A lone tryptophan sat in a helix near the end of the target, a bacterial Ada DNA repair metal-binding domain-containing protein. The starting antibody Fv rested its heavy CDR-H3 loop against that ring, while other loops reached the surrounding helices and strands. Every structure and outcome here came from prediction, and no affinity was measured.

Target sequence: MYTLLGGDGVPYQSPTPGTFGGYKPMRIYGRLDCRSALRHIAAGHYVPHRVFFADEVTAVTAGYRPCARCLPAAYREWKQQS

Starting design: VH: QVQLQESGPGLVKPSETLSLTCTVSGFSKRFFALHWVRQAPGKGLEWLGVINSARRTYYNTPFTSRLTISVDTSKNQFSLKLSSVTAADTAVYYCARQHDTAFQHWGQGTLVTVSS VL: EIVLTQSPDFQSVTPKEKVTITCRASQSIDSNLHWYQQKPDQSPKLLIKHASTLESGIPSRFSGSGSGTDFTLTINSLEAEDAATYYCQQSERLPYTFGQGTKLEIK

The predicted pose of the binder on its target:
Amino acid sequence: MYTLLGGDGVPYQSPTPGTFGGYKPMRIYGRLDCRSALRHIAAGHYVPHRVFFADEVTAVTAGYRPCARCLPAAYREWKQQS
Amino acid sequence: QVQLQESGPGLVKPSETLSLTCTVSGFSKRFFALHWVRQAPGKGLEWLGVINSARRTYYNTPFTSRLTISVDTSKNQFSLKLSSVTAADTAVYYCARQHDTAFQHWGQGTLVTVSS
Amino acid sequence: EIVLTQSPDFQSVTPKEKVTITCRASQSIDSNLHWYQQKPDQSPKLLIKHASTLESGIPSRFSGSGSGTDFTLTINSLEAEDAATYYCQQSERLPYTFGQGTKLEIK
Repeated sequence: MYTLLGGDGVPYQSPTPGTFGGYKPMRIYGRLDCRSALRHIAAGHYVPHRVFFADEVTAVTAGYRPCARCLPAAYREWKQQS
Repeated sequence: QVQLQESGPGLVKPSETLSLTCTVSGFSKRFFALHWVRQAPGKGLEWLGVINSARRTYYNTPFTSRLTISVDTSKNQFSLKLSSVTAADTAVYYCARQHDTAFQHWGQGTLVTVSS
Repeated sequence: EIVLTQSPDFQSVTPKEKVTITCRASQSIDSNLHWYQQKPDQSPKLLIKHASTLESGIPSRFSGSGSGTDFTLTINSLEAEDAATYYCQQSERLPYTFGQGTKLEIK
């Protein structure tokens, strides 16, 4: 079982792993293989605050924005909405 | 720019269904969360519910049996239906668009009065 | 559900003075607290997002602080047009909730 974050901001148990990672303090979501996130995880900055989402829409529903580094096209679209 | 405008009848009879439409322009169809918030005269703000780009809806607990929120992205509209209304549902109804977690954009609001 | 309690409910203030409005959350919401201004017969207007980030176009006399459960909106050197009702709102989890509001009047 895997712990994922729902679009309502509430954790739940899933038999399927998440496909996106998130950093809760800044409400940023990104790819699981994001090099910037992996460096912060290796440095110990992210681990207690990392969350996982079933998909991109769930991350967006939970109020997370795309990472500018690993999802630059999504981030540009998101920022244009400001 | 993102702009929202509520429309619908201002007077609804008790026990009937309140039906409102919000016309939304300038938003991404990929990244939207559209909310309804209401305010009874002289009272505070009350969150009603949200619909997102996956068409998932979340409703505030008191409204789960009466509230339906839907969206038609081809028409840039999202809608609220609140069934079995009473005088307690008299309020100004706002549509709001969430961006960067906050309600950055609001419609002008529309007053709905529930009265015989 | 997360309850937000504002203080005070009402305040009458002299222009040019500093105003402080507080919002207390019933449980930790990190920095997921936003402030809105609402003038009579108008829709709410976002002032501060994420506890302390000033929204574009909002005068710099407005500021916000806090994290966890205790949050503050500050208006330095109050202006007459700041007469309004102020609401805090949390986005930590659904259902989203608002504080009861703080009505600010100018003497």

Numbering is sequential along each chain. Antibody residues are labelled heavy or light, and all others belong to the target. Each candidate was built from, and compared with, the best design so far, called the parent.

## Candidate 1: Salt bridges on both chains

Heavy p.Arg30Gln came with light p.Asp30Ser and p.Leu94Lys. The arginine had formed salt bridges with target Glu56 and Glu77, the aspartate had paired with Lys24, and the leucine had lain against Asp8, their backbones hydrogen-bonded.

The trio was predicted to destabilize the complex severely. No reliable binding arrangement emerged, so new contacts could not be read. Removing complementary charges from both chains was a plausible cause.

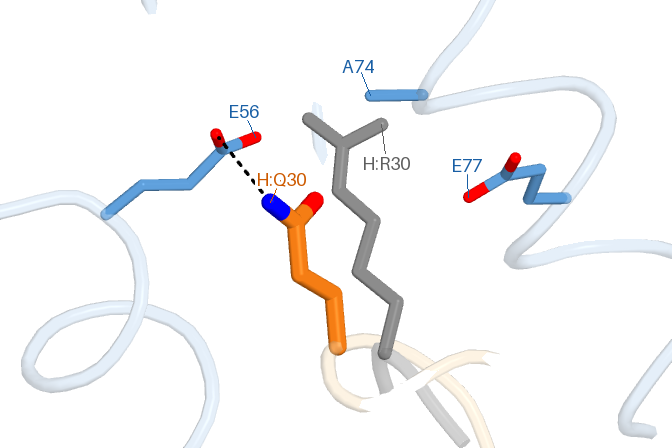
Heavy p.Arg30Gln with target Glu56, Ala74 and Glu77, showing the old side chain in gray, the new in orange and target residues in blue. In every panel, a dashed line is a polar contact in that particular model; the text follows the consensus of the predictions, so the two can differ.

## Candidate 2: A hydroxyl near Gln81

Heavy p.Phe27Thr replaced a CDR-H1 ring that had only grazed target Gln81.

This replacement was predicted to stabilize the complex, and the candidate became the parent. Threonine hydrogen-bonded to Gln81, whose amide probably suited a hydroxyl partner. Elsewhere, heavy Asn52 gained contact with Val57, and light Arg93 with Gly9 and Val10.

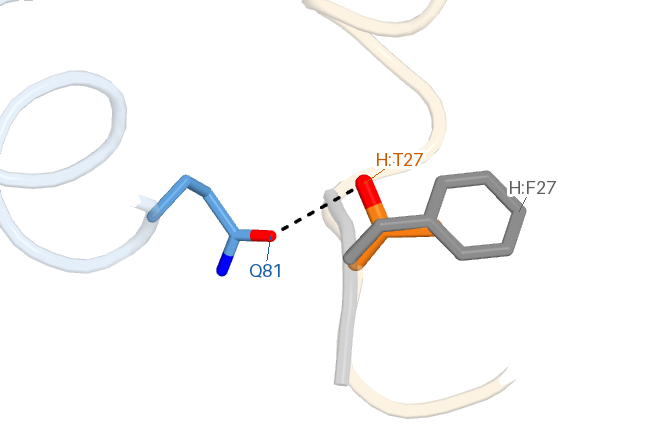
Heavy p.Phe27Thr beside target Gln81.

## Candidate 3: Glycine in CDR-H3

Heavy p.Thr27Phe reverted the threonine bonded to Gln81, while heavy p.Thr101Gly removed a side chain resting on target Gly63.

Together they were predicted to destabilize the complex. Both new residues merely brushed those partners, and heavy Arg30 lost its salt bridge to Glu77. Glycine may also have loosened the loop, though its effect was not isolated.

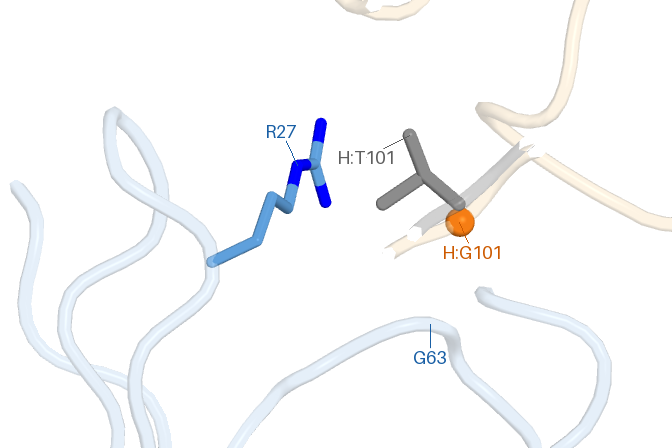
Heavy p.Thr101Gly near target Arg27 and Gly63.

## Candidate 4: A ring swap and a charge reversal

Heavy p.Tyr58His changed a CDR-H2 ring lying against target Gly7, Asp8 and Thr61. Light p.Glu92Arg reversed a CDR-L3 charge paired with Lys24 and Arg27.

The prediction was a strongly destabilized complex. The antibody sat differently, with the histidine against Val60 and the arginine skimming Val57. Repulsion from Lys24 and Arg27 seemed a likely contributor, as did the missing tyrosine.

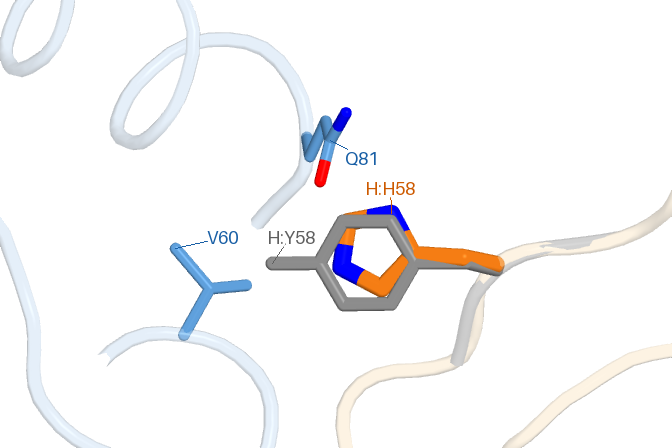
Heavy p.Tyr58His with target Val60 and Gln81, the old binder overlaid on the new pose.

## Candidate 5: Histidine beside Thr61

Heavy p.Gly26Met accompanied heavy p.Asn52His. The glycine had scarcely reached Gln81, while the CDR-H2 asparagine had touched Val57 and hydrogen-bonded to Thr61.

Predicted stability hardly moved, so the parent stayed. Methionine remained marginal, and histidine leaned on Thr61 and bonded to its backbone. Losses elsewhere, including the bond from heavy Thr27 to Gln81, may have offset any gain.

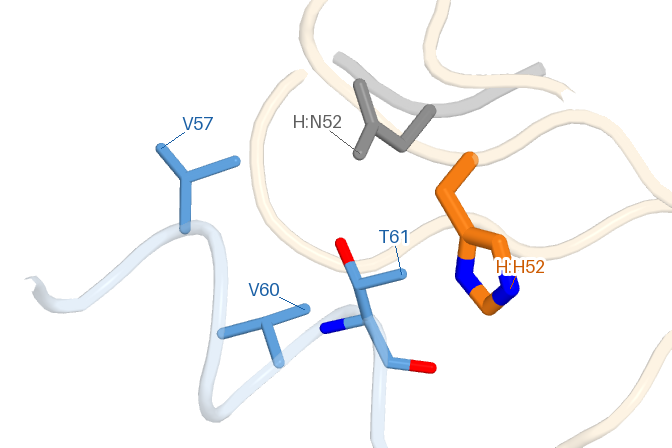
Heavy p.Asn52His among target Val57, Val60 and Thr61.

## Candidate 6: Replacements in two heavy loops

This candidate combined heavy p.Thr27Phe, p.Phe32Leu and p.Thr101Ser. Heavy Thr27 had bonded to Gln81 and heavy Thr101 had rested on Gly63, whereas heavy Phe32 had no consistent target partner.

The combination was predicted to stabilize the complex, and all three replacements were carried forward. Serine hydrogen-bonded to the Gly63 backbone, the restored phenylalanine grazed Gln81, and leucine made no lasting contact. Light Asn32 also settled against Arg27. A small hydroxyl may have suited the accessible backbone of glycine, but leucine could have helped indirectly by reshaping CDR-H1.

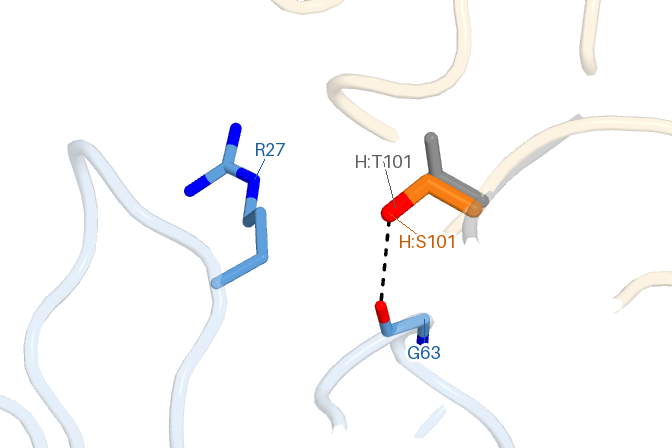
Heavy p.Thr101Ser near target Arg27 and Gly63.

## Candidate 7: The ring facing Trp78

Heavy p.His99Phe exchanged the CDR-H3 ring nestled against target Trp78, Gln81 and Ser82.

It was predicted to leave stability about the same and was not kept. Phenylalanine touched the same residues, suggesting that ring shape mattered more here than polarity.

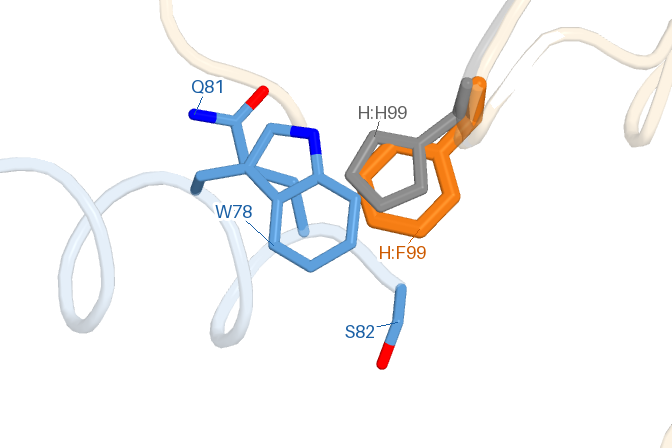
Heavy p.His99Phe with target Trp78, Gln81 and Ser82.

## Candidate 8: Larger side chains in CDR-H1

Heavy p.Lys29Tyr and p.Ala33Leu altered two residues that had lacked steady contact with the target.

The pair was predicted to stabilize the complex and became part of the parent. Leucine reached Val60 and Thr61, while tyrosine found no regular partner. Light Asp30 gained a salt bridge to Arg27, although heavy Ser28 and heavy Asn52 lost some packing. Covering nonpolar helix surface with leucine was the likeliest explanation, but neither replacement was tested alone.

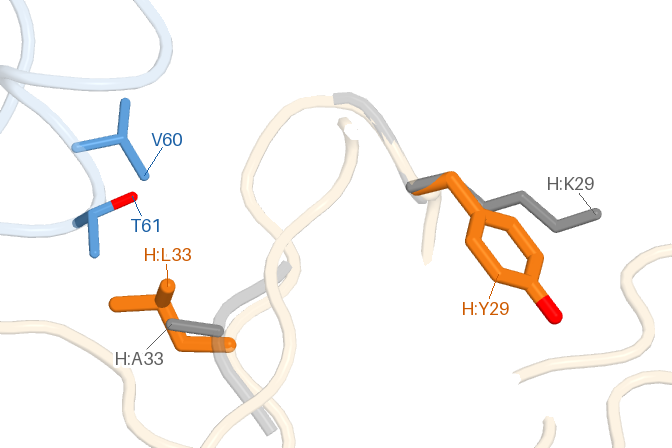
Heavy p.Ala33Leu and p.Lys29Tyr with target Val60 and Thr61.

## Candidate 9: Charges around Arg27

Heavy p.Ser101Arg replaced the serine bonded to Gly63, and light p.Asp30Pro replaced the CDR-L1 aspartate paired with Lys24 and Arg27.

The complex was predicted to be about as stable as before, leaving the parent in place. Arginine lay against Gly63 and the like-charged Arg27, proline had no steady contact, and light Asn32 lost its bond to Arg27. Heavy Arg56 gained a hydrogen bond to Thr58, but the contacts did not readily explain this tolerance.

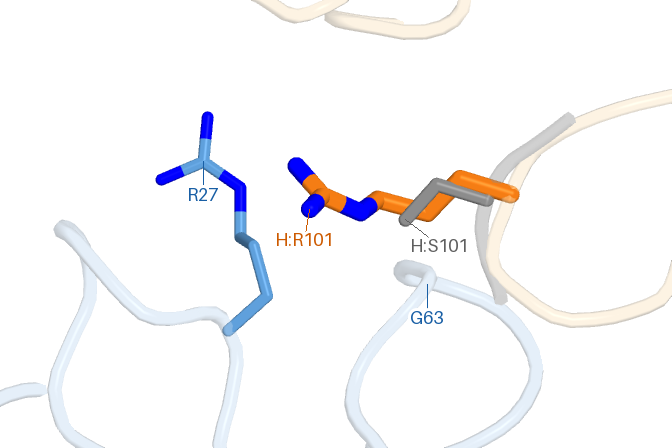
Heavy p.Ser101Arg beside target Arg27 and Gly63.

## Candidate 10: An acid in CDR-L1

Light p.Asn32Glu put a negative charge where asparagine had hydrogen-bonded to target Arg27.

No real change in stability was predicted, and the parent was retained. Glutamate pressed against Arg27 and formed a salt bridge, perhaps only repaying the cost of stripping water from the charges.

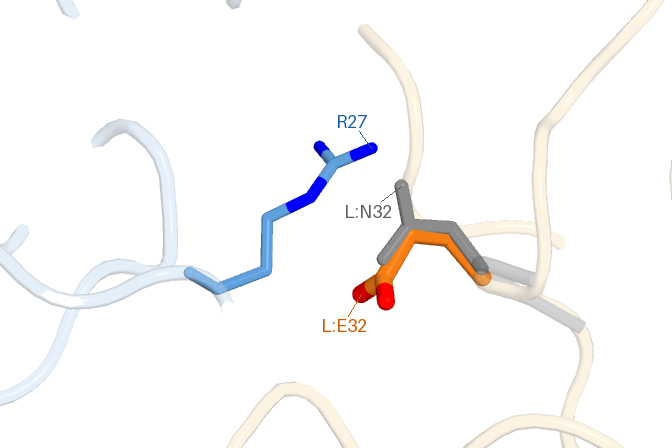
Light p.Asn32Glu beside target Arg27.

## Candidate 11: One tyrosine in, another out

Heavy p.Arg30Tyr was paired with heavy p.Tyr58Thr. The arginine had bridged Glu56 and Glu77 and touched Ala74, and the outgoing tyrosine had covered Gly7, Asp8 and Thr61.

These replacements were predicted to destabilize the complex. The new tyrosine touched both glutamates and hydrogen-bonded to Glu56, but threonine made no dependable contact. Neighboring heavy residues also lost packing on Val57 and Val60. Threonine was probably too short to stand in for the ring, though the lost salt bridges could have contributed.

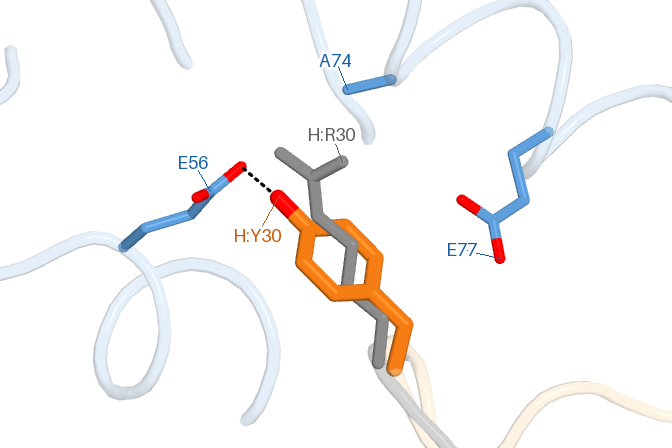
Heavy p.Arg30Tyr with target Glu56, Ala74 and Glu77.

## Candidate 12: Branched residues on each chain

Heavy p.Phe27Thr returned alongside light p.Asn32Ile. The phenylalanine had brushed Gln81, and the asparagine had bonded to Arg27.

The candidate was predicted neither to stabilize nor to destabilize the complex appreciably, and was set aside. Threonine again bonded to Gln81, isoleucine simply rested on Arg27, and light Glu92 lost its bridge to Lys24. Gains and losses may have cancelled.

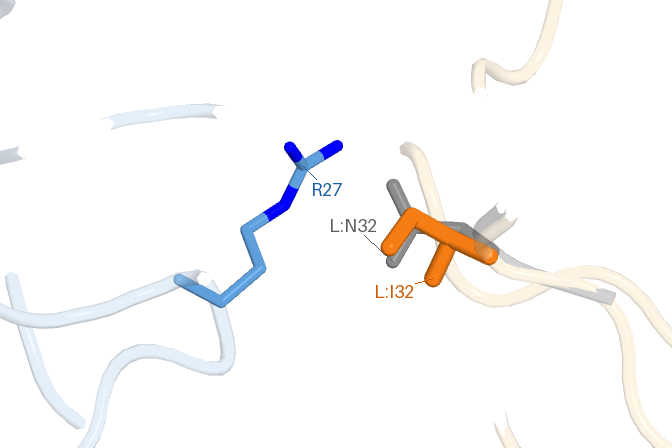
Light p.Asn32Ile next to target Arg27.

## Candidate 13: Shifting bulk over Val57

Heavy p.Ser53Tyr and p.Ala54Gly changed adjacent CDR-H2 residues. The serine had hardly reached target Val57, while the alanine had sat against it.

A destabilized complex was predicted. Tyrosine now met Val57, but glycine barely did and heavy Asn52 lost its packing there. The bond from heavy His99 to the Trp78 backbone disappeared, as did the bridge from light Asp30 to Arg27. A bulky ring beside a flexible glycine may have disturbed the fit.

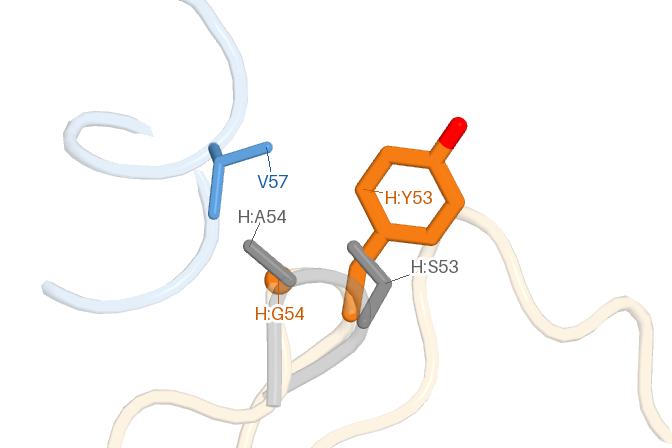
Heavy p.Ser53Tyr and p.Ala54Gly beside target Val57.

## Candidate 14: Three hydrogen-bonding positions

Heavy p.Ser101Leu joined light p.Asn32Ser and p.Leu94His. The old residues had bonded to the Gly63 backbone, Arg27 and the Asp8 backbone, respectively, with the leucine also resting on Asp8.

Predicted stability stayed roughly level, and the parent remained. The new leucine leaned on Arg27, serine kept a bond to Arg27, and histidine preserved both Asp8 contacts, probably because a bond between backbones depends little on the side chain. Light His50 gained a bond to the Pro25 backbone, while light Asp30 lost its Arg27 bridge.

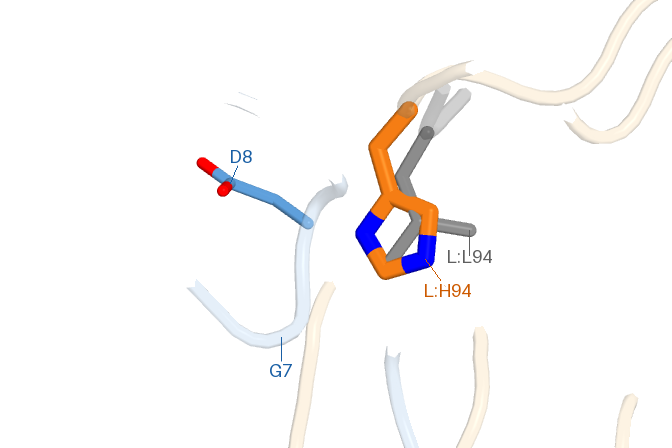
Light p.Leu94His with target Gly7 and Asp8.

## Candidate 15: Facing the target helices

Heavy p.Arg30Tyr reappeared with heavy p.Ser53Met and p.His105Asn. The arginine had engaged Glu56, Glu77 and Ala74, while the serine had grazed Val57 and the histidine Gln81.

The set was predicted to leave stability essentially unchanged and was not adopted. Tyrosine bonded to Glu56, methionine covered Val57 and Val60, and the new asparagine lacked a steady partner. Heavy Asn52 lost its Val57 contact. Either methionine compensated for the missing salt bridges, or candidate 11 had suffered mainly from losing heavy Tyr58.

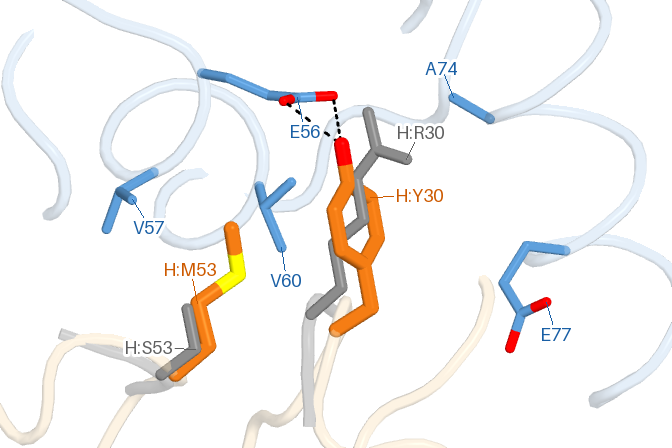
Heavy p.Arg30Tyr and p.Ser53Met with target Glu56, Val57, Val60, Ala74 and Glu77.

## What the predictions favored

Candidate 8 was the best overall and was predicted to stabilize the complex greatly relative to the start, with a confidently modelled interface. It carried heavy p.Lys29Tyr, p.Phe32Leu, p.Ala33Leu and p.Thr101Ser.

Final design: VH: QVQLQESGPGLVKPSETLSLTCTVSGFSYRFLLLHWVRQAPGKGLEWLGVINSARRTYYNTPFTSRLTISVDTSKNQFSLKLSSVTAADTAVYYCARQHDSAFQHWGQGTLVTVSS VL: EIVLTQSPDFQSVTPKEKVTITCRASQSIDSNLHWYQQKPDQSPKLLIKHASTLESGIPSRFSGSGSGTDFTLTINSLEAEDAATYYCQQSERLPYTFGQGTKLEIK

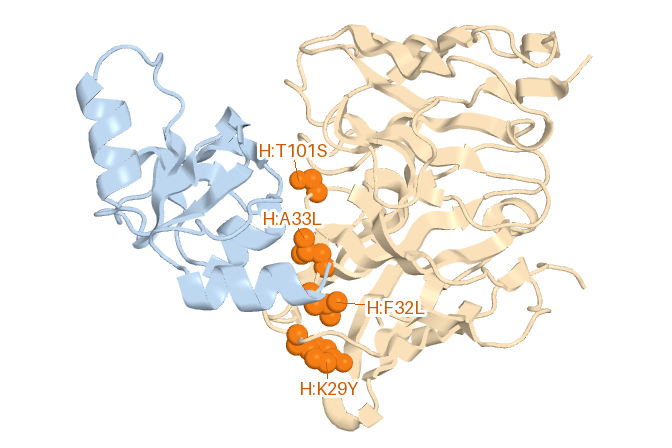
The whole final complex, with the target pale blue, the binder pale orange and side chains that differ from the start as orange spheres.

The predictions favored nonpolar cover for the target helices: heavy Phe31 against Val60, Ala74 and Trp78, heavy Leu33 against Val60 and Thr61, and heavy Ala54 against Val57. They also favored heavy Tyr58 across Gly7, Asp8 and Thr61, and accepted either histidine or phenylalanine at heavy 99 beside Trp78.

Around these, the preferred design matched charges, with heavy Arg30 facing Glu56 and Glu77, and light Asp30 and light Glu92 facing Lys24 and Arg27. Heavy Ser101 and light Leu94 bonded to the target backbone. Not every polar contact appeared essential, since heavy 30, heavy 101, light 30 and light 32 each tolerated other chemistry in some candidate.

The warnings all came from combined replacements. With that caveat, the predictions argued against a positive charge at light 92, removing the charges at heavy 30 and light 30 together, shrinking heavy Tyr58, or placing glycine at heavy 54 or heavy 101.